# Substitutions in an antibody against a molybdopterin synthase subunit

The surface this antibody Fv covers is built from strands, loops and a short stretch of helix, and it mixes hydrophobic side chains with lysines, glutamates and asparagines. It belongs to the Staphylococcus molybdopterin synthase sulfur carrier subunit.

Target sequence: MQILYFAELKEILKKNTEIIEINDSISVKQLKETINAKYPEVSEKTYQIAVNEEFVQDNDTVKNMDIVALIPPVSGG

Starting antibody: VH: EVQLQQSGAELVRPGASVKLSCTASGFTSKFYLMHWVKQRPEQGLEWIGRILPLAGLAEYDPSFQGKATITADTSSNTAYLELSSLTSEDTAVYYCTREELFGERLVQYWGQGTSVTVSS VL: DIQMTQSPASLSASVGETVTITCRASGNIDNKLAWYQQKQGKSPQLLVYNADNLADGVPSRFSGSGSGTQYSLKINSLQPEDFGSYYCQHILGYDSYTFGGGTKLEVK

Folding the sequences together gives this model.
């Protein structure tokens, strides 16, 4: 899957995109756990996840060929 | 039919500010970036920056930090470019262009351009 | 911060000739490069994305190629409507979407 990082996530990680290989599919919850394990520095950050033009919830599925955007909230809020 | 419609030409004095608009119609996705591009007379294209309107997140080329401010109003499908402390170097045509986040990430749709003339 | 060096800055050619325009990136851009055509007084139009994919409606006489830091746009058998300016752009960059300096293609 291809992950897109924006704003504070991009700045903290020093990258705007990344490819993470998965065998089949994982849940959005598992995706969050994977990112938090790989990048502890973002584990306390708030963001929404969009997959293929839709915002998704923890029990939704992400496939290996999906594009996944991690979208932080508007700052100042 | 998709369209980016930009605001009309501006004639402004040095030291003033100007705010340009770009209104999108016919697009169905909320997951896009709106870019702004500068072209001085008889010169090349310069990327100013972009905004993710869904989250209000703007980013700028370092050379436009402090000169340009990019905002958006999602309720009107409009992006804005504000230019401050205008000088003759800001005389240019300014384009908006749209990039979809999902798919091929094409910068395919361009506005018609807005001419800004800074004269004393 | 990636800089794009485009050459030549200007080029004269006749209808029916084949021309090549080049872009060099200051670092590897992994084919994240677009080519645009701009006719006098008009907005730019996308020709090529991801280095070698033609945009919809672009004639097959246009082709993009390259990898790493070096990229080219080739125009086979120039037509009268092909004269104008051409720009490369680094797309999907970390900090910037930098344009090359442009190439003005003029009739000889």
């Amino acid at each position: 899957m291809q992950i897109l990082y924006f704003a504070e996530l991009k700045e903290i990680l020093k990258k705007n995109t990344e490819i993470i290989e998965i065998n089949d599919s994982i849940s959005v919850k598992q995706l969050k756990e994977t990112i938090n394990a790989k990048y502890p520095e973002v584990s306390e950050k708030t963001y929404q996840i969009a997959v293929n033009e839709e915002f998704v919830q923890d029990n939704d599925t992400v496939k290996n060929m999906d594009i996944v955007a991690l979208i932080p909230p508007v700052s100042g809020g | 039919e998709v369209q980016l419609q930009q605001s009309g030409a501006e004639l402004v004095r040095p030291g003033a500010s100007v705010k340009l608009s770009c209104t999108a119609s016919g697009f169905t996705s909320k997951f896009y970036l709106m870019h702004w591009v500068k072209q001085r007379p008889e010169q090349g294209l310069e990327w100013i920056g972009r905004i993710l309107p869904l989250a209000g997140l703007a980013e700028y080329d370092p050379s436009f930090q402090g000169k340009a401010t990019i905002t958006a109003d999602t309720s009107s499908n409009t992006a804005y470019l504000e230019l401050s402390s205008l000088t003759s170097e800001d005389t240019a045509v300014y384009y908006c262009t749209r990039e979809e986040l999902f798919g091929e990430r094409l910068v395919q749709y361009w506005g018609q351009g807005t001419s800004v003339t800074v004269s004393s | 911060d990636i800089q794009m060096t485009q050459s030549p800055a200007s080029l004269s050619a006749s209808v029916g000739e084949t021309v090549t325009i080049t872009c060099r990136a200051s670092g590897n851009i992994d084919n994240k490069l677009a080519w645009y055509q701009q006719k006098q007084g008009k907005s730019p139009q996308l020709l090529v994305y991801n280095a070698d994919n033609l945009a919809d409606g672009v004639p097959s006489r246009f082709s993009g190629s390259g990898s790493g830091t070096q990229y080219s746009l080739k125009i086979n058998s120039l037509q009268p409507e092909d004269f104008g300016s051409y720009y490369c752009q680094h797309i999907l960059g970390y900090d910037s979407y930098t344009f090359g300096g442009g190439t003005k293609l003029e009739v000889k």

Nothing here is assayed: every structure and every effect on binding is a model's prediction. Numbering runs sequentially along each chain, without an antibody numbering scheme. Each design is made from and compared with the baseline, the best design so far.

## Design 1: light-chain L92V

Problem: Light-chain L92 makes a backbone hydrogen bond to target N16. What does valine do here?

Solution: The design ranks worse, and the model cannot place it reliably on the target. Valine branches close to the backbone and may disturb the loop's shape.

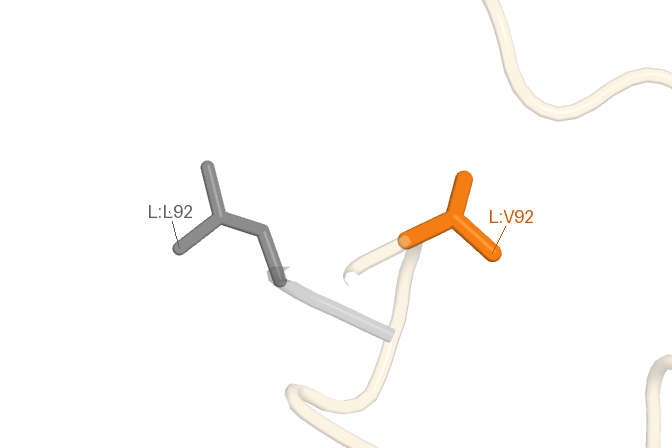
Light-chain L92V laid onto the baseline pose, with the old side chain gray and the new one orange; target residues, otherwise blue, are too distant to appear. Only one of the repeated predictions is pictured each time, with dashes for its possible hydrogen bonds; a bond that most other predictions lack is treated as absent in the text.

## Design 2: heavy-chain L52V + light-chain D95W

Problem: Heavy-chain L52 rests against target F6, while light-chain D95 lies near the similarly charged target E11. How do valine and tryptophan compare?

Solution: The predicted loss is large, and no dependable pose emerges. Valine may fall short of F6, or tryptophan may crowd the interface; the effects cannot be separated.

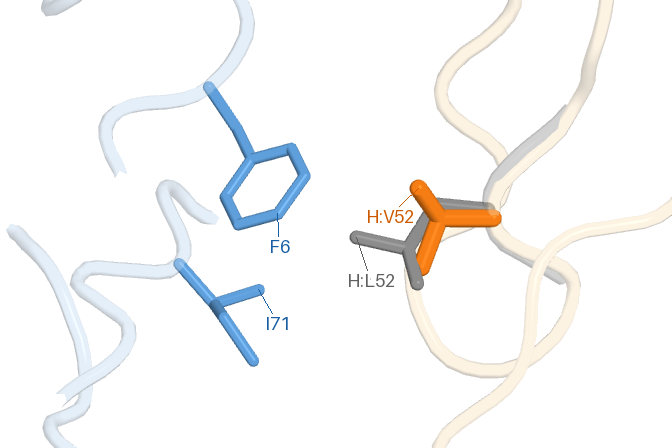
Heavy-chain L52V laid onto the baseline pose, with target F6 and I71.

## Design 3: heavy-chain G103S

Problem: Heavy-chain G103, in CDR-H3, only grazes target I67. Does adding a small polar side chain matter?

Solution: Computed binding goes up, and G103S joins the baseline. Serine also just grazes I67, but heavy-chain R50 gains a hydrogen bond to target N16, and heavy-chain L52 and L57 reach target I71 and V74, respectively. Two like-charge pairings disappear, as does heavy-chain F31's contact with I71. Serine may act indirectly by restraining the loop.

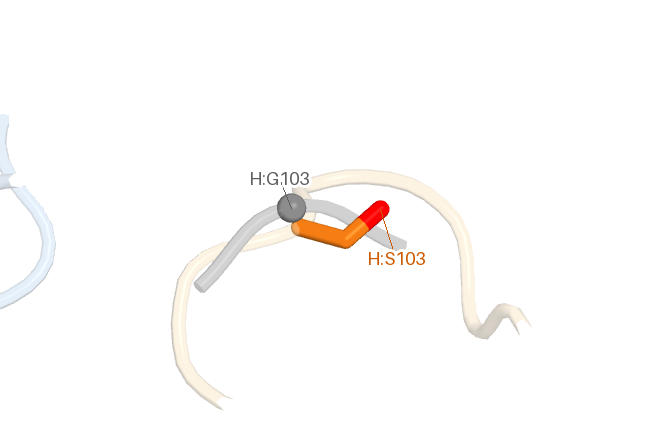
Heavy-chain G103S, with no target residue near enough to draw.

## Design 4: heavy-chain F102L

Problem: Heavy-chain F102 lies against target A50, V51, N52, E53, I67 and A69. What happens when leucine replaces the ring?

Solution: It scores far below the baseline, with an uncertain pose. Leucine is hydrophobic too, but probably cannot cover this broad patch as a flat ring does.

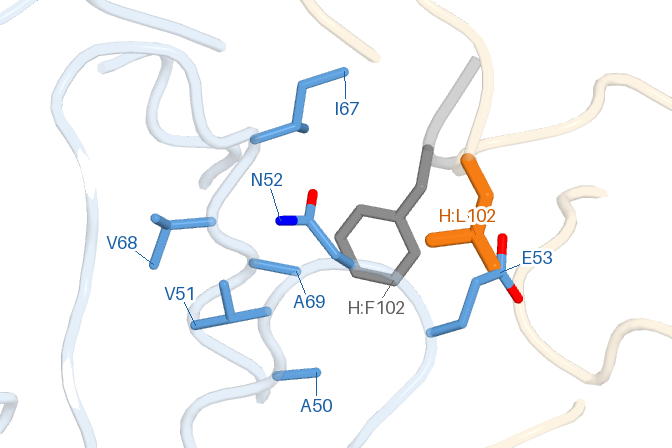
Heavy-chain F102L laid onto the baseline pose, with target A50 to E53 and I67 to A69.

## Design 5: heavy-chain L54V

Problem: Heavy-chain L54, in CDR-H2, contacts target F55. How does a shorter side chain fare?

Solution: The design ranks better, so L54V is carried forward. Valine still contacts F55. It may fit more comfortably, but the contacts alone do not explain the result.

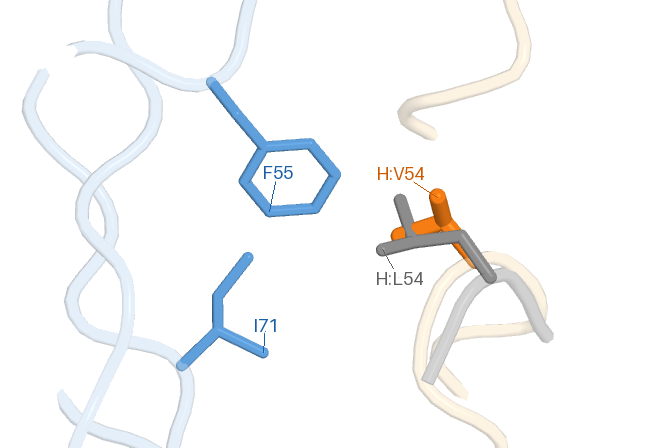
Heavy-chain L54V with target F55 and I71.

## Design 6: heavy-chain L57A

Problem: Heavy-chain L57 touches the target's loop residues A7, P72 and V74. What follows from trimming it to alanine?

Solution: Computed binding goes down. Alanine only brushes A7, and hydrogen bonds from heavy-chain R50 and E59 to the target disappear. Leucine's length seems necessary to span these nonpolar residues.

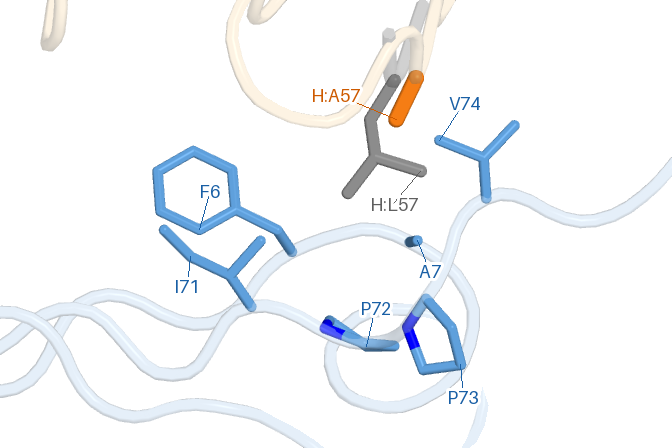
Heavy-chain L57A with target residues including A7, P72 and V74.

## Design 7: heavy-chain L101V + light-chain Y94N

Problem: Heavy-chain L101 meets target L4 and F6. Light-chain Y94 lies along target K10, K14 and K15, with a backbone hydrogen bond to K10. What do smaller residues do?

Solution: The pair ranks worse. Valine makes only faint contact with target L4 and I67, and asparagine with target N16. Both sites lose packing, so either could be responsible.

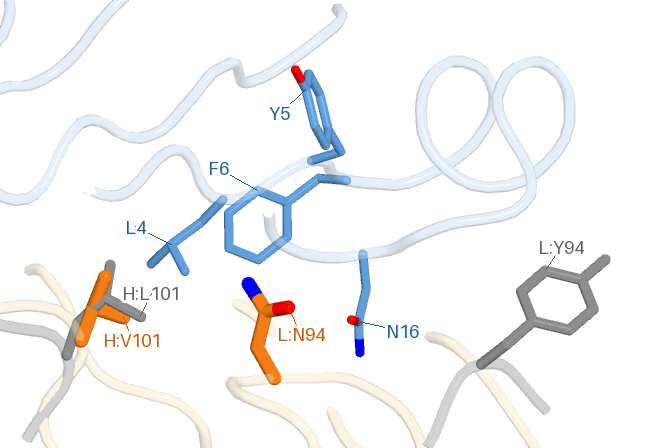
Heavy-chain L101V + light-chain Y94N with target L4, Y5, F6 and N16, the baseline laid onto the new pose.

## Design 8: light-chain L92G + Y94E

Problem: Light-chain L92 now touches target N16 and T17, and light-chain Y94 lies along target K10, K14 and K15. What comes of removing one side chain and making the other acidic?

Solution: The result is a predicted loss. Glycine scarcely reaches N16, while glutamate keeps the backbone hydrogen bond to K10 and forms a salt bridge with K14. That charge pair may not repay the packing lost, including the ring's contact with the lysines.

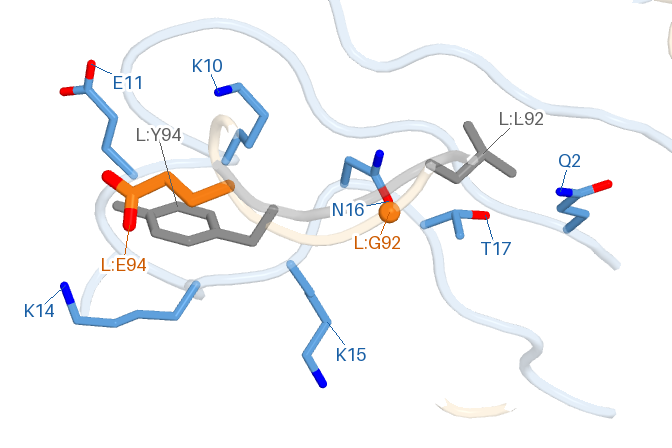
Light-chain L92G + Y94E with target residues including K10, K14, K15, N16 and T17.

## Design 9: light-chain L92G

Problem: What happens when light-chain L92, against target N16 and T17, becomes glycine on its own?

Solution: Computed binding is about unchanged, and the baseline stays. Glycine only skims N16, which gains a hydrogen bond from light-chain Y97 and loses one from heavy-chain R50. The leucine side chain appears dispensable, pointing to Y94E as the likely cost in design 8.

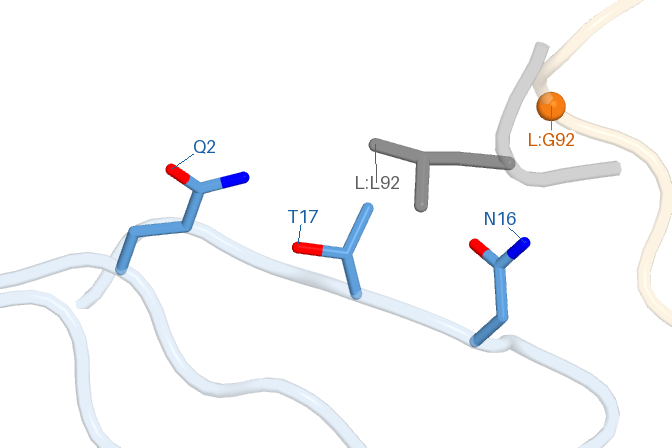
Light-chain L92G with target Q2, N16 and T17.

## Design 10: heavy-chain S29G + F102Y

Problem: Heavy-chain S29 hydrogen-bonds to target E53, and heavy-chain F102 covers target A50, V51, E53, I67 and A69. What if serine becomes glycine and the ring gains a hydroxyl?

Solution: The design ranks far worse. Glycine has no lasting contact, and tyrosine merely grazes I67. A hydroxyl may be costly on this largely nonpolar patch, though the lost serine bond could also contribute.

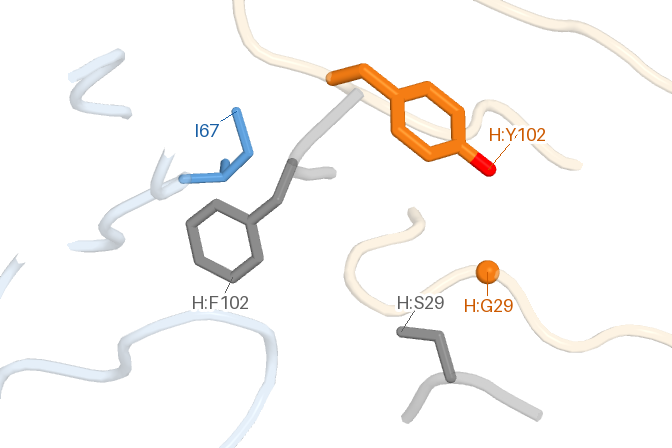
Heavy-chain S29G + F102Y with target I67, the baseline laid onto the new pose.

## Design 11: heavy-chain L52W

Problem: Heavy-chain L52 sits against target F6 and I71. How does a large aromatic side chain fare there?

Solution: By the model, the antibody is far less likely to bind, and its placement is unresolved. Tryptophan probably overfills the space. Together with design 2, this suggests a site sized for leucine.

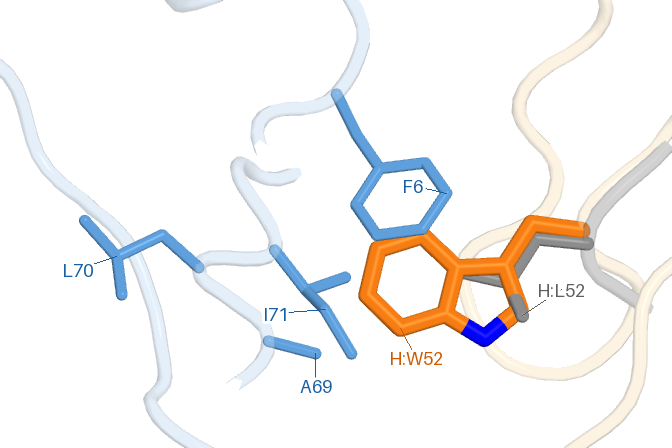
Heavy-chain L52W laid onto the baseline pose, with target F6, A69, L70 and I71.

## Design 12: heavy-chain F31Y + L57I

Problem: Heavy-chain F31 contacts target A50, E53, E54 and F55, while heavy-chain L57 meets target A7, P72 and V74. What do close chemical relatives do?

Solution: Computed binding falls sharply, leaving no trustworthy pose. Either the added hydroxyl or the shifted branch could upset the fit.

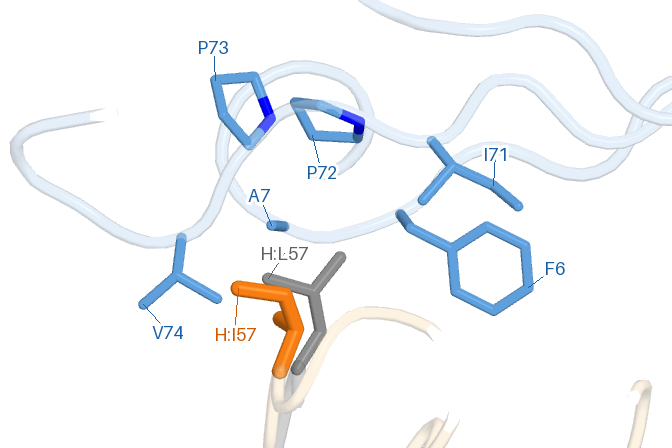
Heavy-chain L57I laid onto the baseline pose, with target residues including A7, P72 and V74.

## Design 13: heavy-chain F31Y

Problem: What does tyrosine alone do in place of heavy-chain F31, against target A50, E53, E54 and F55?

Solution: It scores far below the baseline, again without a reliable pose. F31Y is enough to account for design 12, leaving L57I's effect unknown. The hydroxyl probably lacks room or a hydrogen-bond partner.

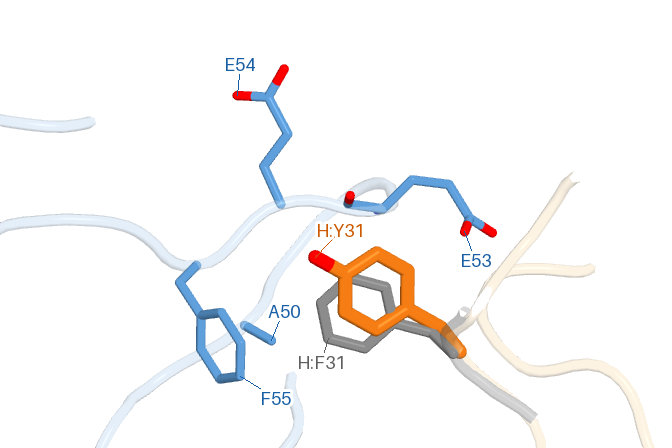
Heavy-chain F31Y laid onto the baseline pose, with target A50, E53, E54 and F55.

## Design 14: heavy-chain S29E + E100P

Problem: Heavy-chain S29 hydrogen-bonds to target E53, whereas heavy-chain E100 has no consistent target contact. How do glutamate and proline change things?

Solution: They bring a predicted gain, and both enter the baseline. E29 rests against target E53 despite their like charges. Heavy-chain K30 and F31 gain backbone hydrogen bonds to E53, and F31 regains target I71. Proline makes no stable contact but may stiffen CDR-H3. Neither substitution can be credited alone.

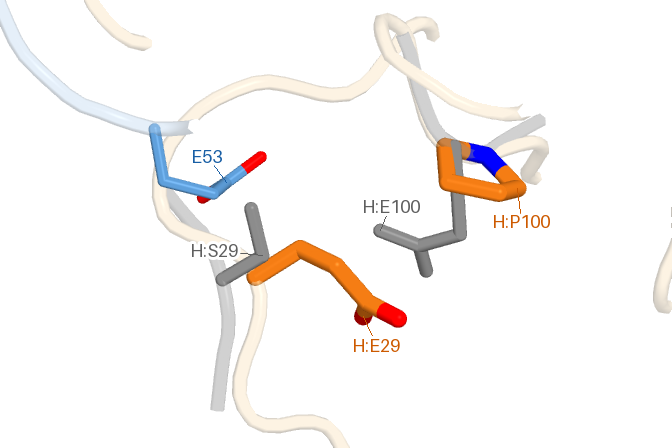
Heavy-chain S29E + E100P with target E53.

## Design 15: heavy-chain F31L + E104M

Problem: Heavy-chain F31 now covers target A50, E53, E54, F55 and I71, while heavy-chain E104 brushes target M65 and I67. What do leucine and methionine do?

Solution: The pair ranks far worse. Leucine holds only E53 and F55, and methionine finds no steady partner. Losing the ring is a plausible cause, although E104M may contribute.

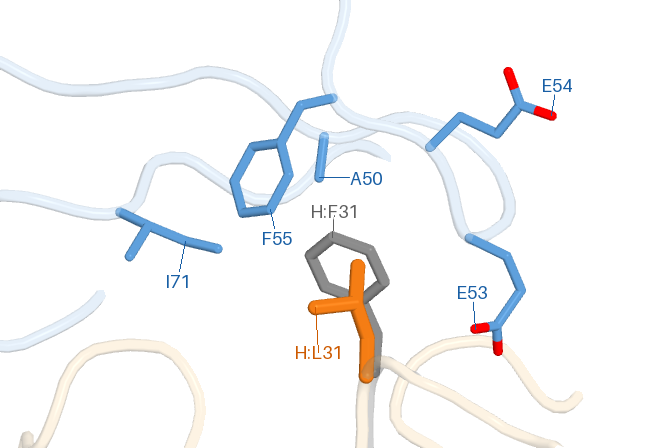
Heavy-chain F31L with target A50, E53, E54, F55 and I71.

## Design 16: heavy-chain F102M

Problem: Heavy-chain F102 spans target A50 to E53, I67 and A69. How does flexible methionine compare?

Solution: Computed binding goes down. Methionine keeps A50, V51 and I67 but loses N52, E53 and A69. It may adapt to the patch better than leucine, while still covering less than phenylalanine.

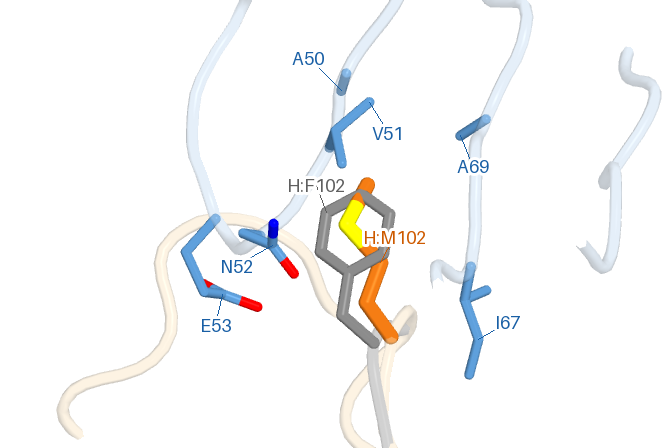
Heavy-chain F102M with target A50 to E53, I67 and A69.

## Design 17: heavy-chain F31Y + A55Y

Problem: Heavy-chain F31 contacts target A50, E53 to F55 and I71, and heavy-chain A55 lightly touches target I71 and V74. What if both become tyrosine?

Solution: The predicted loss is large, and the model settles on no clear pose. F31Y probably suffices, as in design 13, so little can be inferred about A55Y.

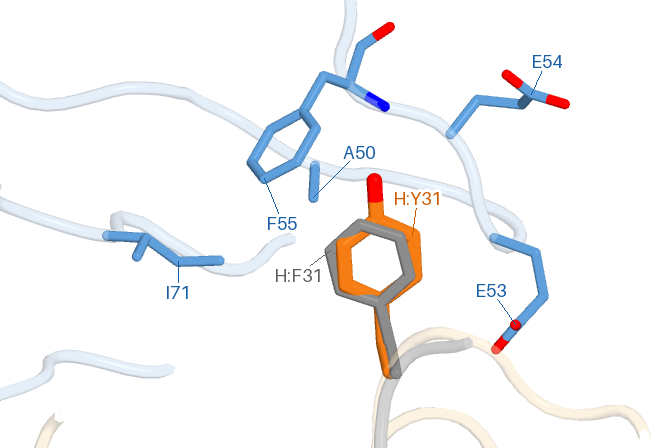
Heavy-chain F31Y laid onto the baseline pose, with target A50, E53 to F55 and I71.

## The final design

Design 14 is the best overall and ranks far better than the start, with a confidently predicted interface. It carries heavy-chain S29E + L54V + E100P + G103S.

Final antibody: VH: EVQLQQSGAELVRPGASVKLSCTASGFTEKFYLMHWVKQRPEQGLEWIGRILPVAGLAEYDPSFQGKATITADTSSNTAYLELSSLTSEDTAVYYCTREPLFSERLVQYWGQGTSVTVSS VL: DIQMTQSPASLSASVGETVTITCRASGNIDNKLAWYQQKQGKSPQLLVYNADNLADGVPSRFSGSGSGTQYSLKINSLQPEDFGSYYCQHILGYDSYTFGGGTKLEVK

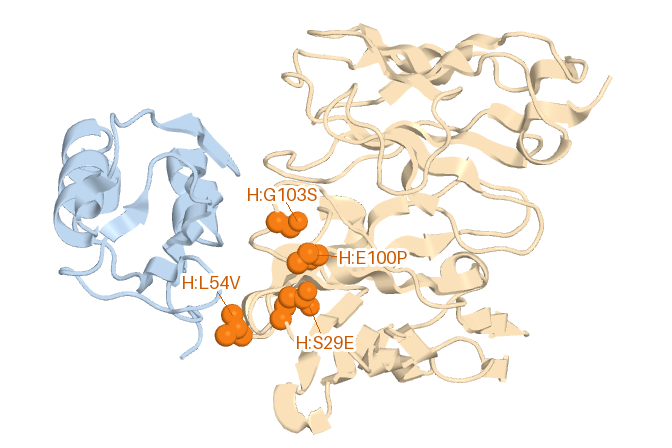
The final complex, with the target pale blue, the antibody pale orange and the side chains that differ from the start as orange spheres.

## What this target wants from a binder

The predictions favor phenylalanine at heavy-chain 31 and 102, together covering target A50 to F55, I67, A69 and I71. They favor leucine at heavy-chain 52, against target F6 and I71, and at heavy-chain 57, across target A7, P72 and V74. Valine is preferred to leucine at heavy-chain 54, beside target F55. Less directly, they support heavy-chain L101 on target L4 and F6, and light-chain Y94 along target K10 and K14.

Positions with little contact also shape computed binding: the model prefers serine at heavy-chain 103, and proline at heavy-chain 100 when paired with heavy-chain E29.

By the model, avoid tyrosine at heavy-chain 31, leucine or methionine at 102, tryptophan at 52 and alanine at 57. On the light chain, position 92 tolerates glycine but disfavors valine, and a salt bridge at 94 appears a poor trade for the aromatic ring.